Q: The target is UPF0235 protein E6G90_06075 from Alphaproteobacteria bacterium.

Target sequence: MPDHPLTLTGDGLRVAVRLAPQAKFDRLLGTAVAADGGRALKVSVTAPARGGRANEALLQLLARAWHLPRRNLSIVAGAASRNKTVRVTGDPGQLIAKLSAEIASLPGL

Starting antibody Fv, numbered sequentially along each chain: VH: QVQLVQSGAEVKKPGASVKVSCKVSGYNFTDLVMHWVRQAPGKGLEWMGGFFIEVSTGIYAQKFQGRVTMTEDTSTDTAYMELSSLRSEDTAVYYCATANLNHFLLRWFGPWGQGTLVTVSS VL: QSVVTQPPSVSAAPGQKVTISCSGSSSTIGGRYVSWYQQLPGTAPKLLIYDNNKRPSGIPDRFSGSKSGTSATLGITGLQTGDEADYYCGTVDSIRKEAVFGGGTKLTVL

Modelled complex:
């Protein structure tokens, strides 16, 4: 199984995310093992888990961290769950190269 | 068992280009990320970049941006690294080394090819 | 000069123990995974240790790795003449988002 949270798609990438709302900081924390044995990108946001605020904070944080347009990011699964799938649209080759380097530079958990 | 076999030694003049090949066997080629690492005589290891074979896309170390191009030929399971505008300080052994998409791109490397000596002299 | 530093050489007698250090900063070794490579004379590097302290299949347990703060250490016990080689640590430079190697350490077995 992959030890990273990225999946190539025809229109870009999917990113497995484990979100921690109401945290002390907005931060990309690293990767963690998900229940299915795969890896998820662990992210904390200060925003509360209600009214979609944590989800929006997540997408804004990712867009800023990865220097991507906010409109290219969406949650396609797990909107009401801590375990989410984020869709990132764009050129799949450029995205996998960029995001692999970004995630490789995060702390190991 | 994955094996990486590189092309033979080359002698080049300053200003020329060199293209080193790395043929892969024993694994699904398109699942790999191919890295290139060089080593000047008596010196340490220097990462040049990595290439995602499935999407034909590379990331290059900042030092080599504009001079290095990494490519592949999936019909022969062969990766290539081309370095242009050669100078004497580019004299080195050039290694290919692989990681698959199941591992983070930059975390660790193996297996490695046997190395290709490129000598740049006038 | 490498961003990640190693002593240029170490030596010890057969049967003894040696350690090789790898020193960096919070943007390299601190919080990042470290790997170690052995390069026997005239050969390609070979992975010895990954993820700070794990050995690939086929690497004997007399090779060990550890990390503390911004430094990592390769330990080799029961030294053999065949261990005479150059040793490199590798990690990620989180600022440049690139792989980086230490400058290398030549181990002489006397």
């Amino acid at each position: 199984m992959p030890d990273h949270p990225l999946t190539l798609t025809g229109d870009g990438l999917r990113v497995a995310v484990r979100l921690a709302p109401q945290a002390k900081f907005d931060r990309l924390l690293g990767t963690a093992v998900a229940a299915d044995g795969g890896r998820a990108l662990k992210v904390s946001v200060t925003a509360p888990a209600r009214g979609g605020r944590a989800n929006e904070a997540l997408l804004q944080l990712l867009a800023r961290a990865w220097h991507l347009p906010r409109r290219n990011l969406s949650i396609v699964a797990g909107a009401a769950s801590r375990n989410k799938t984020v869709r990132v649209t764009g050129d799949p080759g450029q995205l996998i190269a960029k995001l692999s380097a970004e995630i490789a530079s995060l702390p190991g958990l | 068992q994955v094996q990486l076999v590189q092309s033979g030694a080359e002698v080049k003049k300053p200003g020329a280009s060199v293209k080193v090949s790395c043929k892969v066997s024993g694994y699904n080629f398109t699942d790999l990320v191919m890295h290139w690492v060089r080593q000047a005589p008596g010196k340490g290891l220097e990462w040049m970049g990595g290439f995602f074979i499935e999407v034909s896309t590379g990331i290059y170390a900042q030092k080599f941006q504009g001079r290095v191009t990494m490519t592949e030929d999936t019909s022969t399971d062969t990766a290539y690294m081309e370095l242009s505008s050669l100078r004497s300080e580019d004299t080195a052994v050039y290694y290919c080394a692989t990681a698959n998409l199941n591992h983070f791109l930059l975390r660790w490397f193996g297996p490695w090819g046997q190395g290709t000596l490129v000598t740049v002299s006038s | 000069q490498s961003v990640v530093t190693q002593p240029p050489s170490v030596s010890a007698a057969p049967g003894q123990k040696v350690t090789i250090s790898c020193s960096g900063s919070s943007s390299t070794i601190g919080g990042r995974y470290v790997s170690w490579y052995q390069q026997l004379p005239g050969t390609a590097p070979k992975l010895l240790i990954y993820d700070n302290n794990k050995r690939p299949s086929g690497i004997p347990d007399r090779f060990s790795g550890s990390k503390s703060g911004t430094s990592a250490t390769l330990g080799i016990t029961g030294l053999q003449t065949g261990d005479e080689a150059d040793y490199y640590c590798g990690t990620v430079d989180s600022i440049r988002k690139e792989a980086v190697f230490g400058g290398g350490t030549k181990l002489t077995v006397l």

All structures and binding effects discussed here are computed predictions, not measurements.

What does phenylalanine in place of heavy-chain Leu105 do?

A: This mutant scores far above the start and becomes the running best. In CDR-H3, leucine rests against the target's helical Ser100, while phenylalanine also reaches Ala101. The broader ring probably covers the helix better, outweighing two losses: heavy-chain Arg107's salt bridge to target Asp3 and light-chain Arg32's packing against target Ser105.

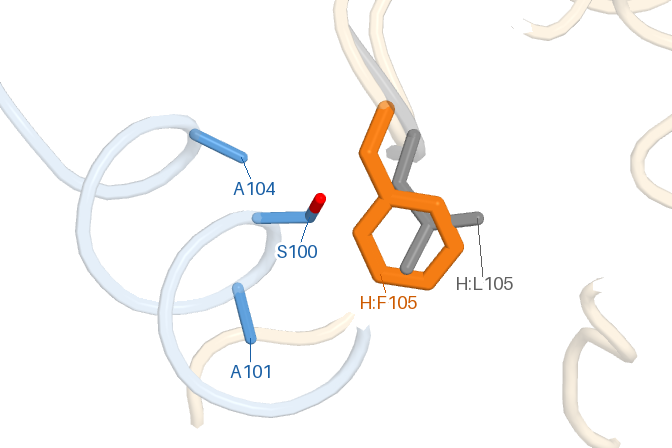
Phenylalanine (orange) in place of heavy-chain Leu105 (gray), with target Ser100, Ala101 and Ala104 (blue). Only one of the repeated predictions is pictured each time, with dashes for its possible hydrogen bonds; a bond that most other predictions lack is treated as absent in the text.

Q: What about tyrosine in place of heavy-chain Phe105, with glutamate in place of light-chain Arg32?

A: The pair scores far below the running best. Phe105 lay against target Ser100 and Ala101, and Arg32, in CDR-L1, hydrogen-bonded to the backbone of target Ser105. Glutamate's side chain cannot donate that bond, but the mutant cannot be placed reliably, and neither mutation can be blamed alone.

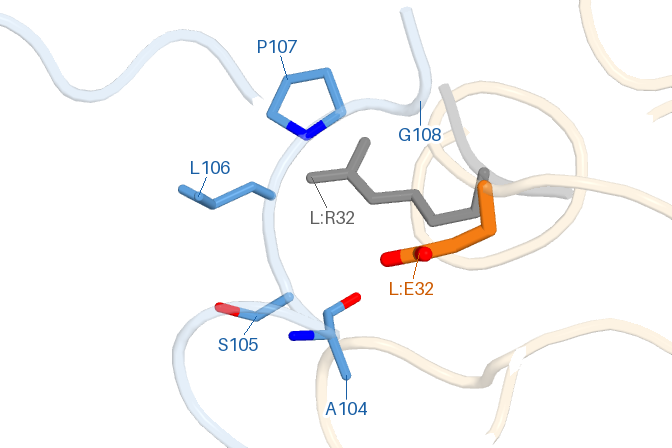
Glutamate in place of light-chain Arg32, with target Ala104 through Gly108.

Q: And asparagine in place of heavy-chain Phe104?

A: It scores far below the running best. This CDR-H3 ring touched target Asp3, His4, Pro5, Thr31 and Ile103, whereas asparagine only grazes Asp3. Light-chain Lys97 gains contact with target Ala101, but heavy-chain Asn102 loses target Pro2. A small polar side chain seems poorly suited to this partly nonpolar patch.

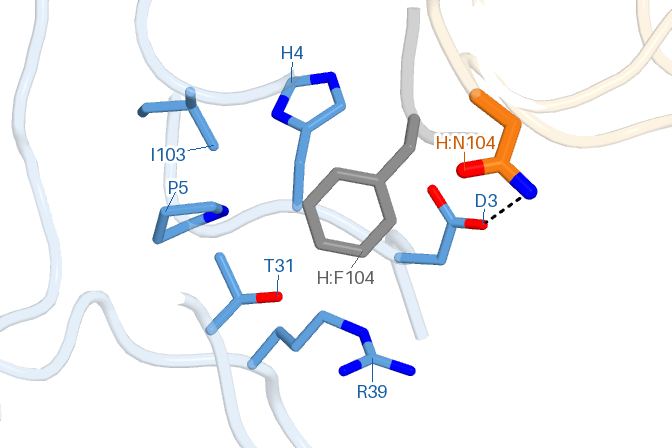
Asparagine in place of heavy-chain Phe104, with target Asp3, His4, Pro5, Thr31 and Ile103.

Q: How does tyrosine in place of heavy-chain Phe52 fare?

A: The mutant scores far below the running best. Phe52, in CDR-H2, covers Ile96, Ala97 and Ser100 on the target helix. Tyrosine keeps Ile96 and hydrogen-bonds to Ser100 but gives up the other packing. The new bond apparently does not repay the cost of accommodating a hydroxyl.

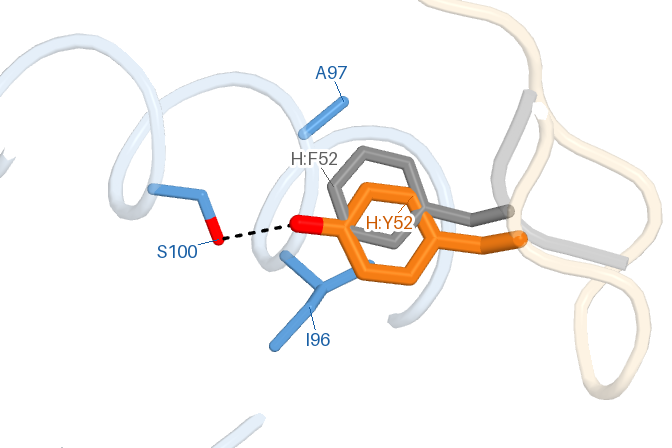
Tyrosine in place of heavy-chain Phe52, with target Ile96, Ala97 and Ser100.

Q: And serine in place of heavy-chain Phe52?

A: Serine also scores far below the running best. Its modelled complex is too uncertain to interpret, though so small a side chain presumably cannot replace the ring's nonpolar contact with target Ile96 and Ala97.

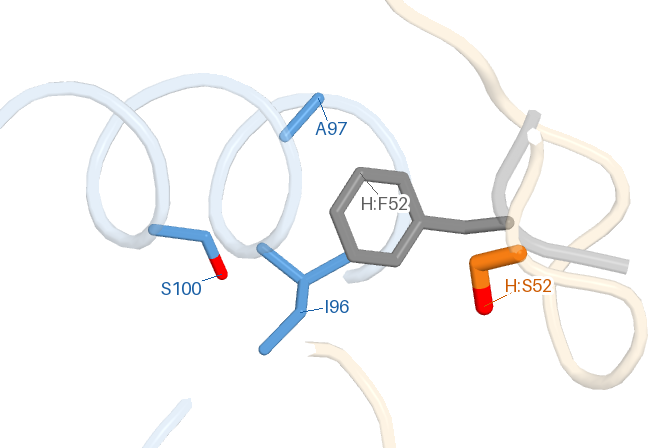
Serine in place of heavy-chain Phe52, with target Ile96, Ala97 and Ser100.

Q: What happens with valine in place of heavy-chain Phe105?

A: That scores far below the running best. Where phenylalanine covered target Ser100 and Ala101, valine just brushes Ser100. It is hydrophobic, but probably too short to reach across the helix.

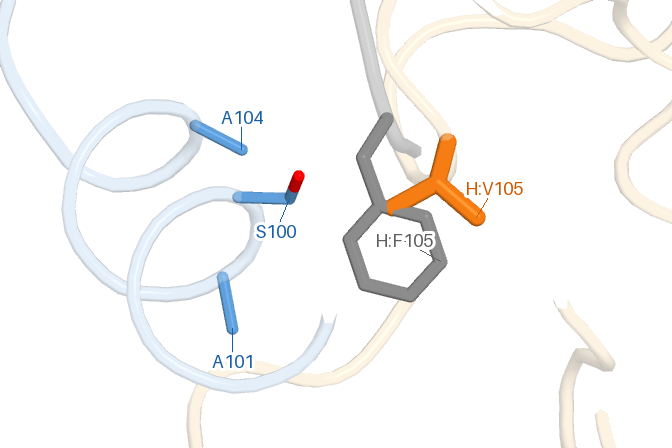
Valine in place of heavy-chain Phe105, with target Ser100, Ala101 and Ala104.

Q: What about phenylalanine in place of light-chain Tyr33?

A: It scores about level with the running best, so tyrosine stays. Either ring at this CDR-L1 position lies against Gly108 in the target's tail, suggesting that the hydroxyl adds little.

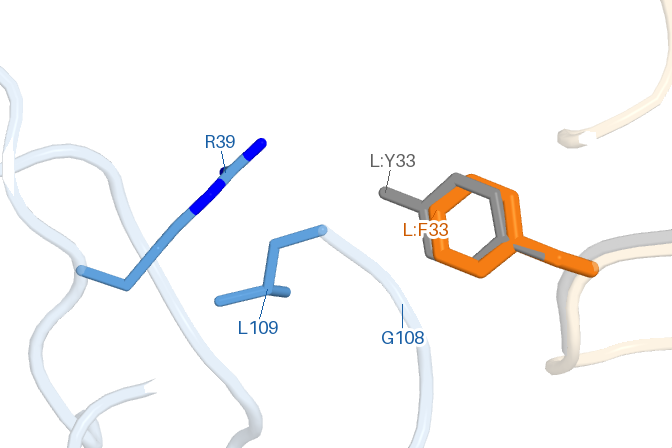
Phenylalanine in place of light-chain Tyr33, with target Arg39, Gly108 and Leu109.

Q: And leucine in place of heavy-chain Phe104?

A: Scoring above the running best, this mutant takes over. The ring's broad packing gives way to a hydrogen bond from leucine's backbone to target Asp3. Nearby, heavy-chain His103 gains contact with Asp3, heavy-chain Arg107 recovers its salt bridge to it, and heavy-chain Phe105 extends to target Ala104. A smaller but still nonpolar residue may let the whole loop settle better.

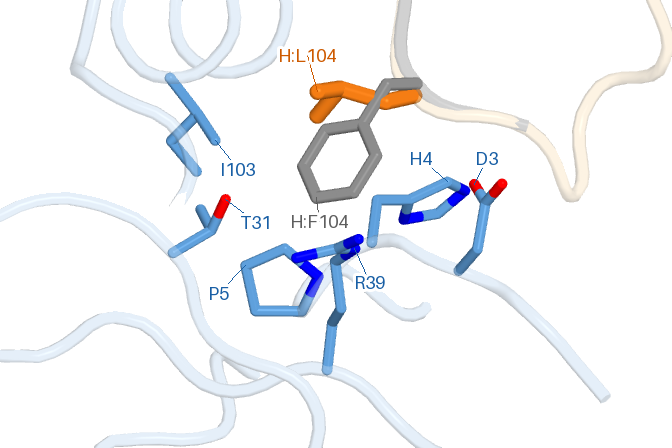
Leucine in place of heavy-chain Phe104, with target Asp3, His4, Pro5, Thr31 and Ile103.

Q: How does asparagine in place of heavy-chain Val55 do?

A: It scores far below the running best. This CDR-H2 valine meets target Leu8, on a strand, and Gly93, on the helix. Asparagine keeps both and adds target Ile96, while heavy-chain Glu54 loses Leu8. The contacts alone do not explain so large a drop; burying a polar amide among nonpolar groups may be the cost.

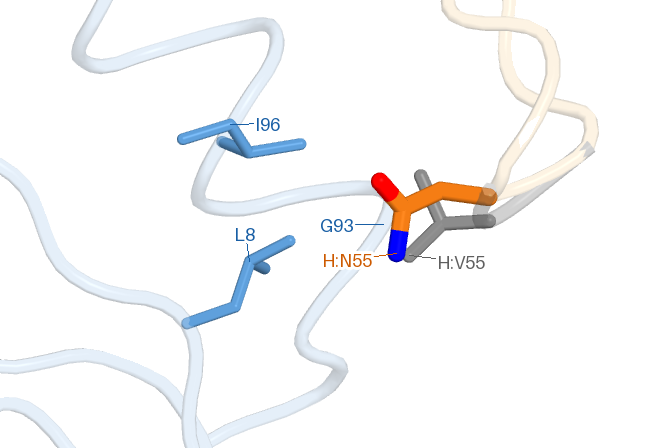
Asparagine in place of heavy-chain Val55, with target Leu8, Gly93 and Ile96.

Q: What about lysine in place of heavy-chain Phe52?

A: With lysine, the design scores far below the running best. No dependable arrangement emerges, but a flexible, charged side chain is plausibly a poor substitute for a ring against target Ile96, Ala97 and Ser100.

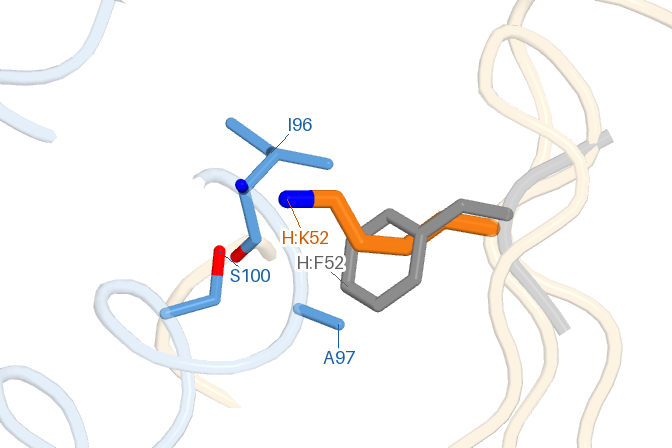
Lysine in place of heavy-chain Phe52, overlaid on the earlier design's pose, with target Ile96, Ala97 and Ser100.

Q: And tryptophan in place of heavy-chain Phe105?

A: This one scores far below the running best. Tryptophan keeps target Ser100 but trades Ala101 and Ala104 for Ala97. Target Ala104 now meets heavy-chain Leu104 instead of heavy-chain Leu106, heavy-chain His103 swaps packing for a hydrogen bond at target Asp3, and light-chain Lys97 loses its packing against target Glu102. The larger ring seems to unsettle its neighbours.

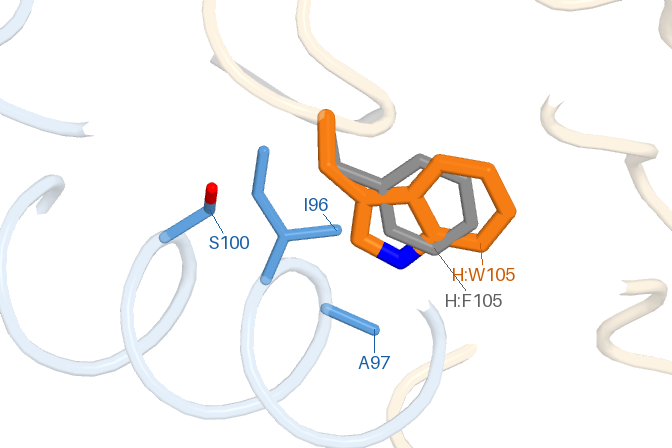
Tryptophan in place of heavy-chain Phe105, with the old binder overlaid on the new pose beside target Ile96, Ala97 and Ser100.

Q: What does threonine in place of light-chain Lys97 do?

A: It scores far below the running best. From CDR-L3, lysine lay along target Ala101, Glu102 and Ser105, forming a salt bridge with Glu102. Threonine meets only target Ala97, and the antibody shifts. Some new contacts form, but heavy-chain Phe52, Glu54 and Val55 lose target Ser100, Leu8 and Gly93, respectively. Lysine's reach and charge probably help hold the antibody in position.

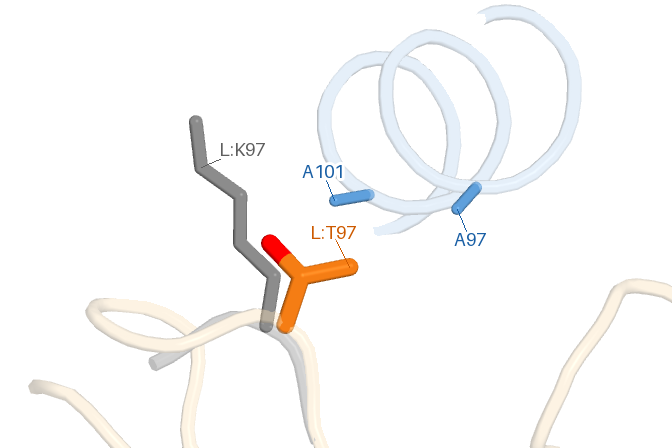
Threonine in place of light-chain Lys97, with the old binder overlaid on the new pose beside target Ala97 and Ala101.

Q: What about tryptophan in place of heavy-chain Glu54, with arginine in place of heavy-chain Leu101?

A: Together they score above the running best, and both are carried forward. In CDR-H2, glutamate rested against target Leu8, while tryptophan only skims Leu8 and Ile96. In CDR-H3, arginine keeps leucine's backbone hydrogen bond to target His4, and heavy-chain His103 loses its packing against target Asp3. These contacts do not explain the gain, and neither mutation can be credited separately.

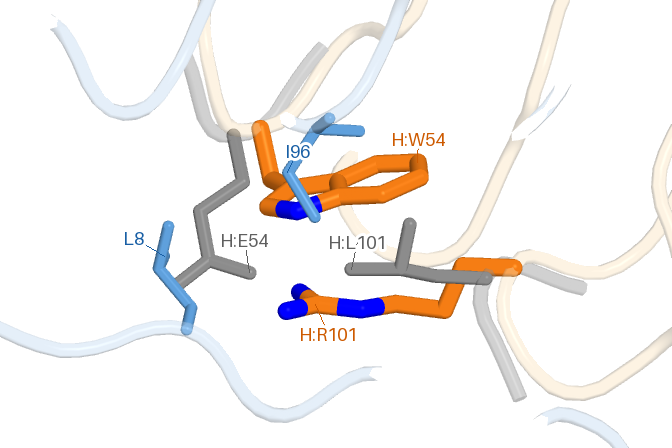
Tryptophan in place of heavy-chain Glu54 and arginine in place of heavy-chain Leu101, with target Leu8 and Ile96.

Q: On this background, how does phenylalanine in place of light-chain Tyr33 fare?

A: Again it scores roughly even with the running best and is not kept. Contact with target Gly108 persists with or without the hydroxyl.

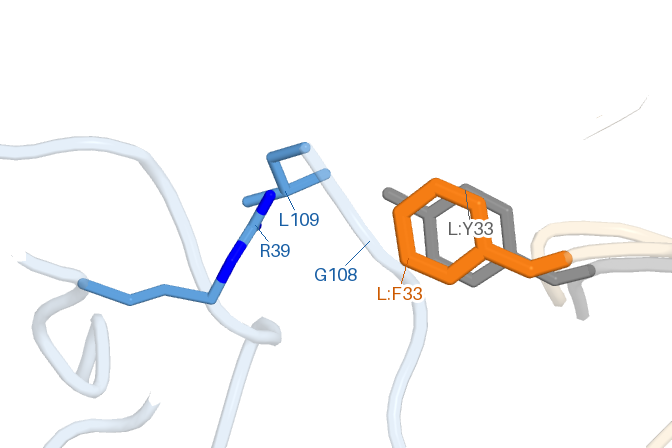
Phenylalanine in place of light-chain Tyr33, with target Arg39, Gly108 and Leu109.

Q: And alanine in place of both heavy-chain Val55 and light-chain Ser94?

A: The double mutant scores below the running best. At heavy-chain 55, alanine loses target Leu8 and makes only glancing contact with Gly93 and Ile96. Heavy-chain Phe52 also loses target Ile96, and heavy-chain Leu104 loses target His4. In CDR-L3, alanine meets target Ser105 as serine did. That points toward the missing valine bulk, although the two effects are not separated.

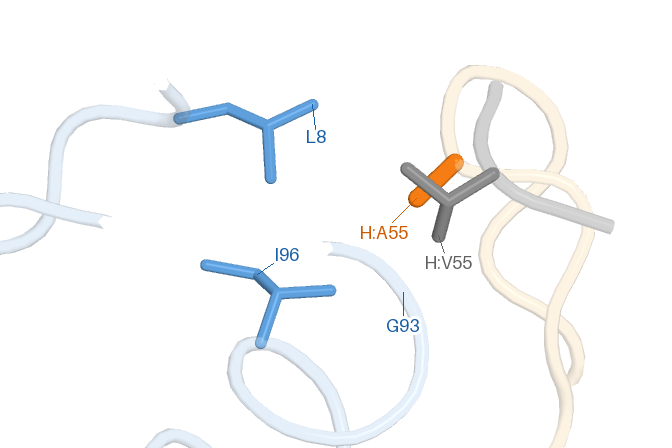
Alanine in place of heavy-chain Val55, with target Leu8, Gly93 and Ile96.

Q: Which design is best overall?

A: It has four heavy-chain mutations: tryptophan in place of Glu54, arginine in place of Leu101, leucine in place of Phe104 and phenylalanine in place of Leu105. It scores far above the start, and its interface is confidently predicted.

Final sequence: VH: QVQLVQSGAEVKKPGASVKVSCKVSGYNFTDLVMHWVRQAPGKGLEWMGGFFIWVSTGIYAQKFQGRVTMTEDTSTDTAYMELSSLRSEDTAVYYCATANRNHLFLRWFGPWGQGTLVTVSS VL: QSVVTQPPSVSAAPGQKVTISCSGSSSTIGGRYVSWYQQLPGTAPKLLIYDNNKRPSGIPDRFSGSKSGTSATLGITGLQTGDEADYYCGTVDSIRKEAVFGGGTKLTVL

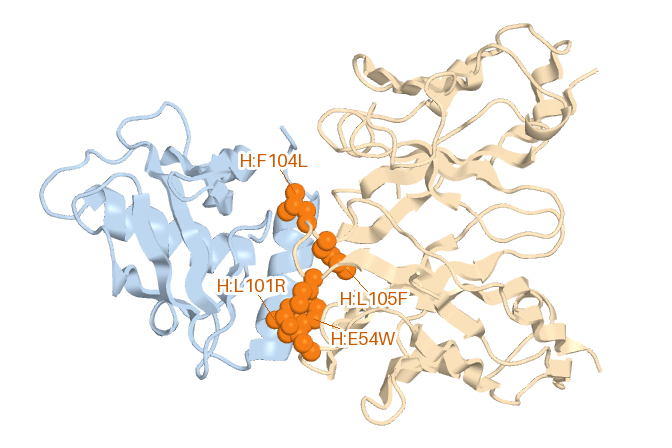
The whole final complex, with the target pale blue, the binder pale orange and side chains that differ from the start as orange spheres.

Q: What does this target want from a binder?

A: The predictions favor closely fitted nonpolar side chains along the target helix: phenylalanine at heavy-chain 52 against target Ile96, Ala97 and Ser100, phenylalanine at heavy-chain 105 against target Ser100, Ala101 and Ala104, and valine at heavy-chain 55 against target Leu8 and Gly93. They also favor lysine at light-chain 97, opposite target Glu102, and leucine at heavy-chain 104, beside target Asp3 and His4. Heavy-chain Trp54 and Arg101 are supported only as a pair, while light-chain 33 accepts tyrosine or phenylalanine.

For predicted binding, it is best to avoid polar or charged replacements at heavy-chain 52, asparagine at heavy-chain 55 or 104, side chains smaller or bulkier than phenylalanine at heavy-chain 105, and a short, neutral residue at light-chain 97.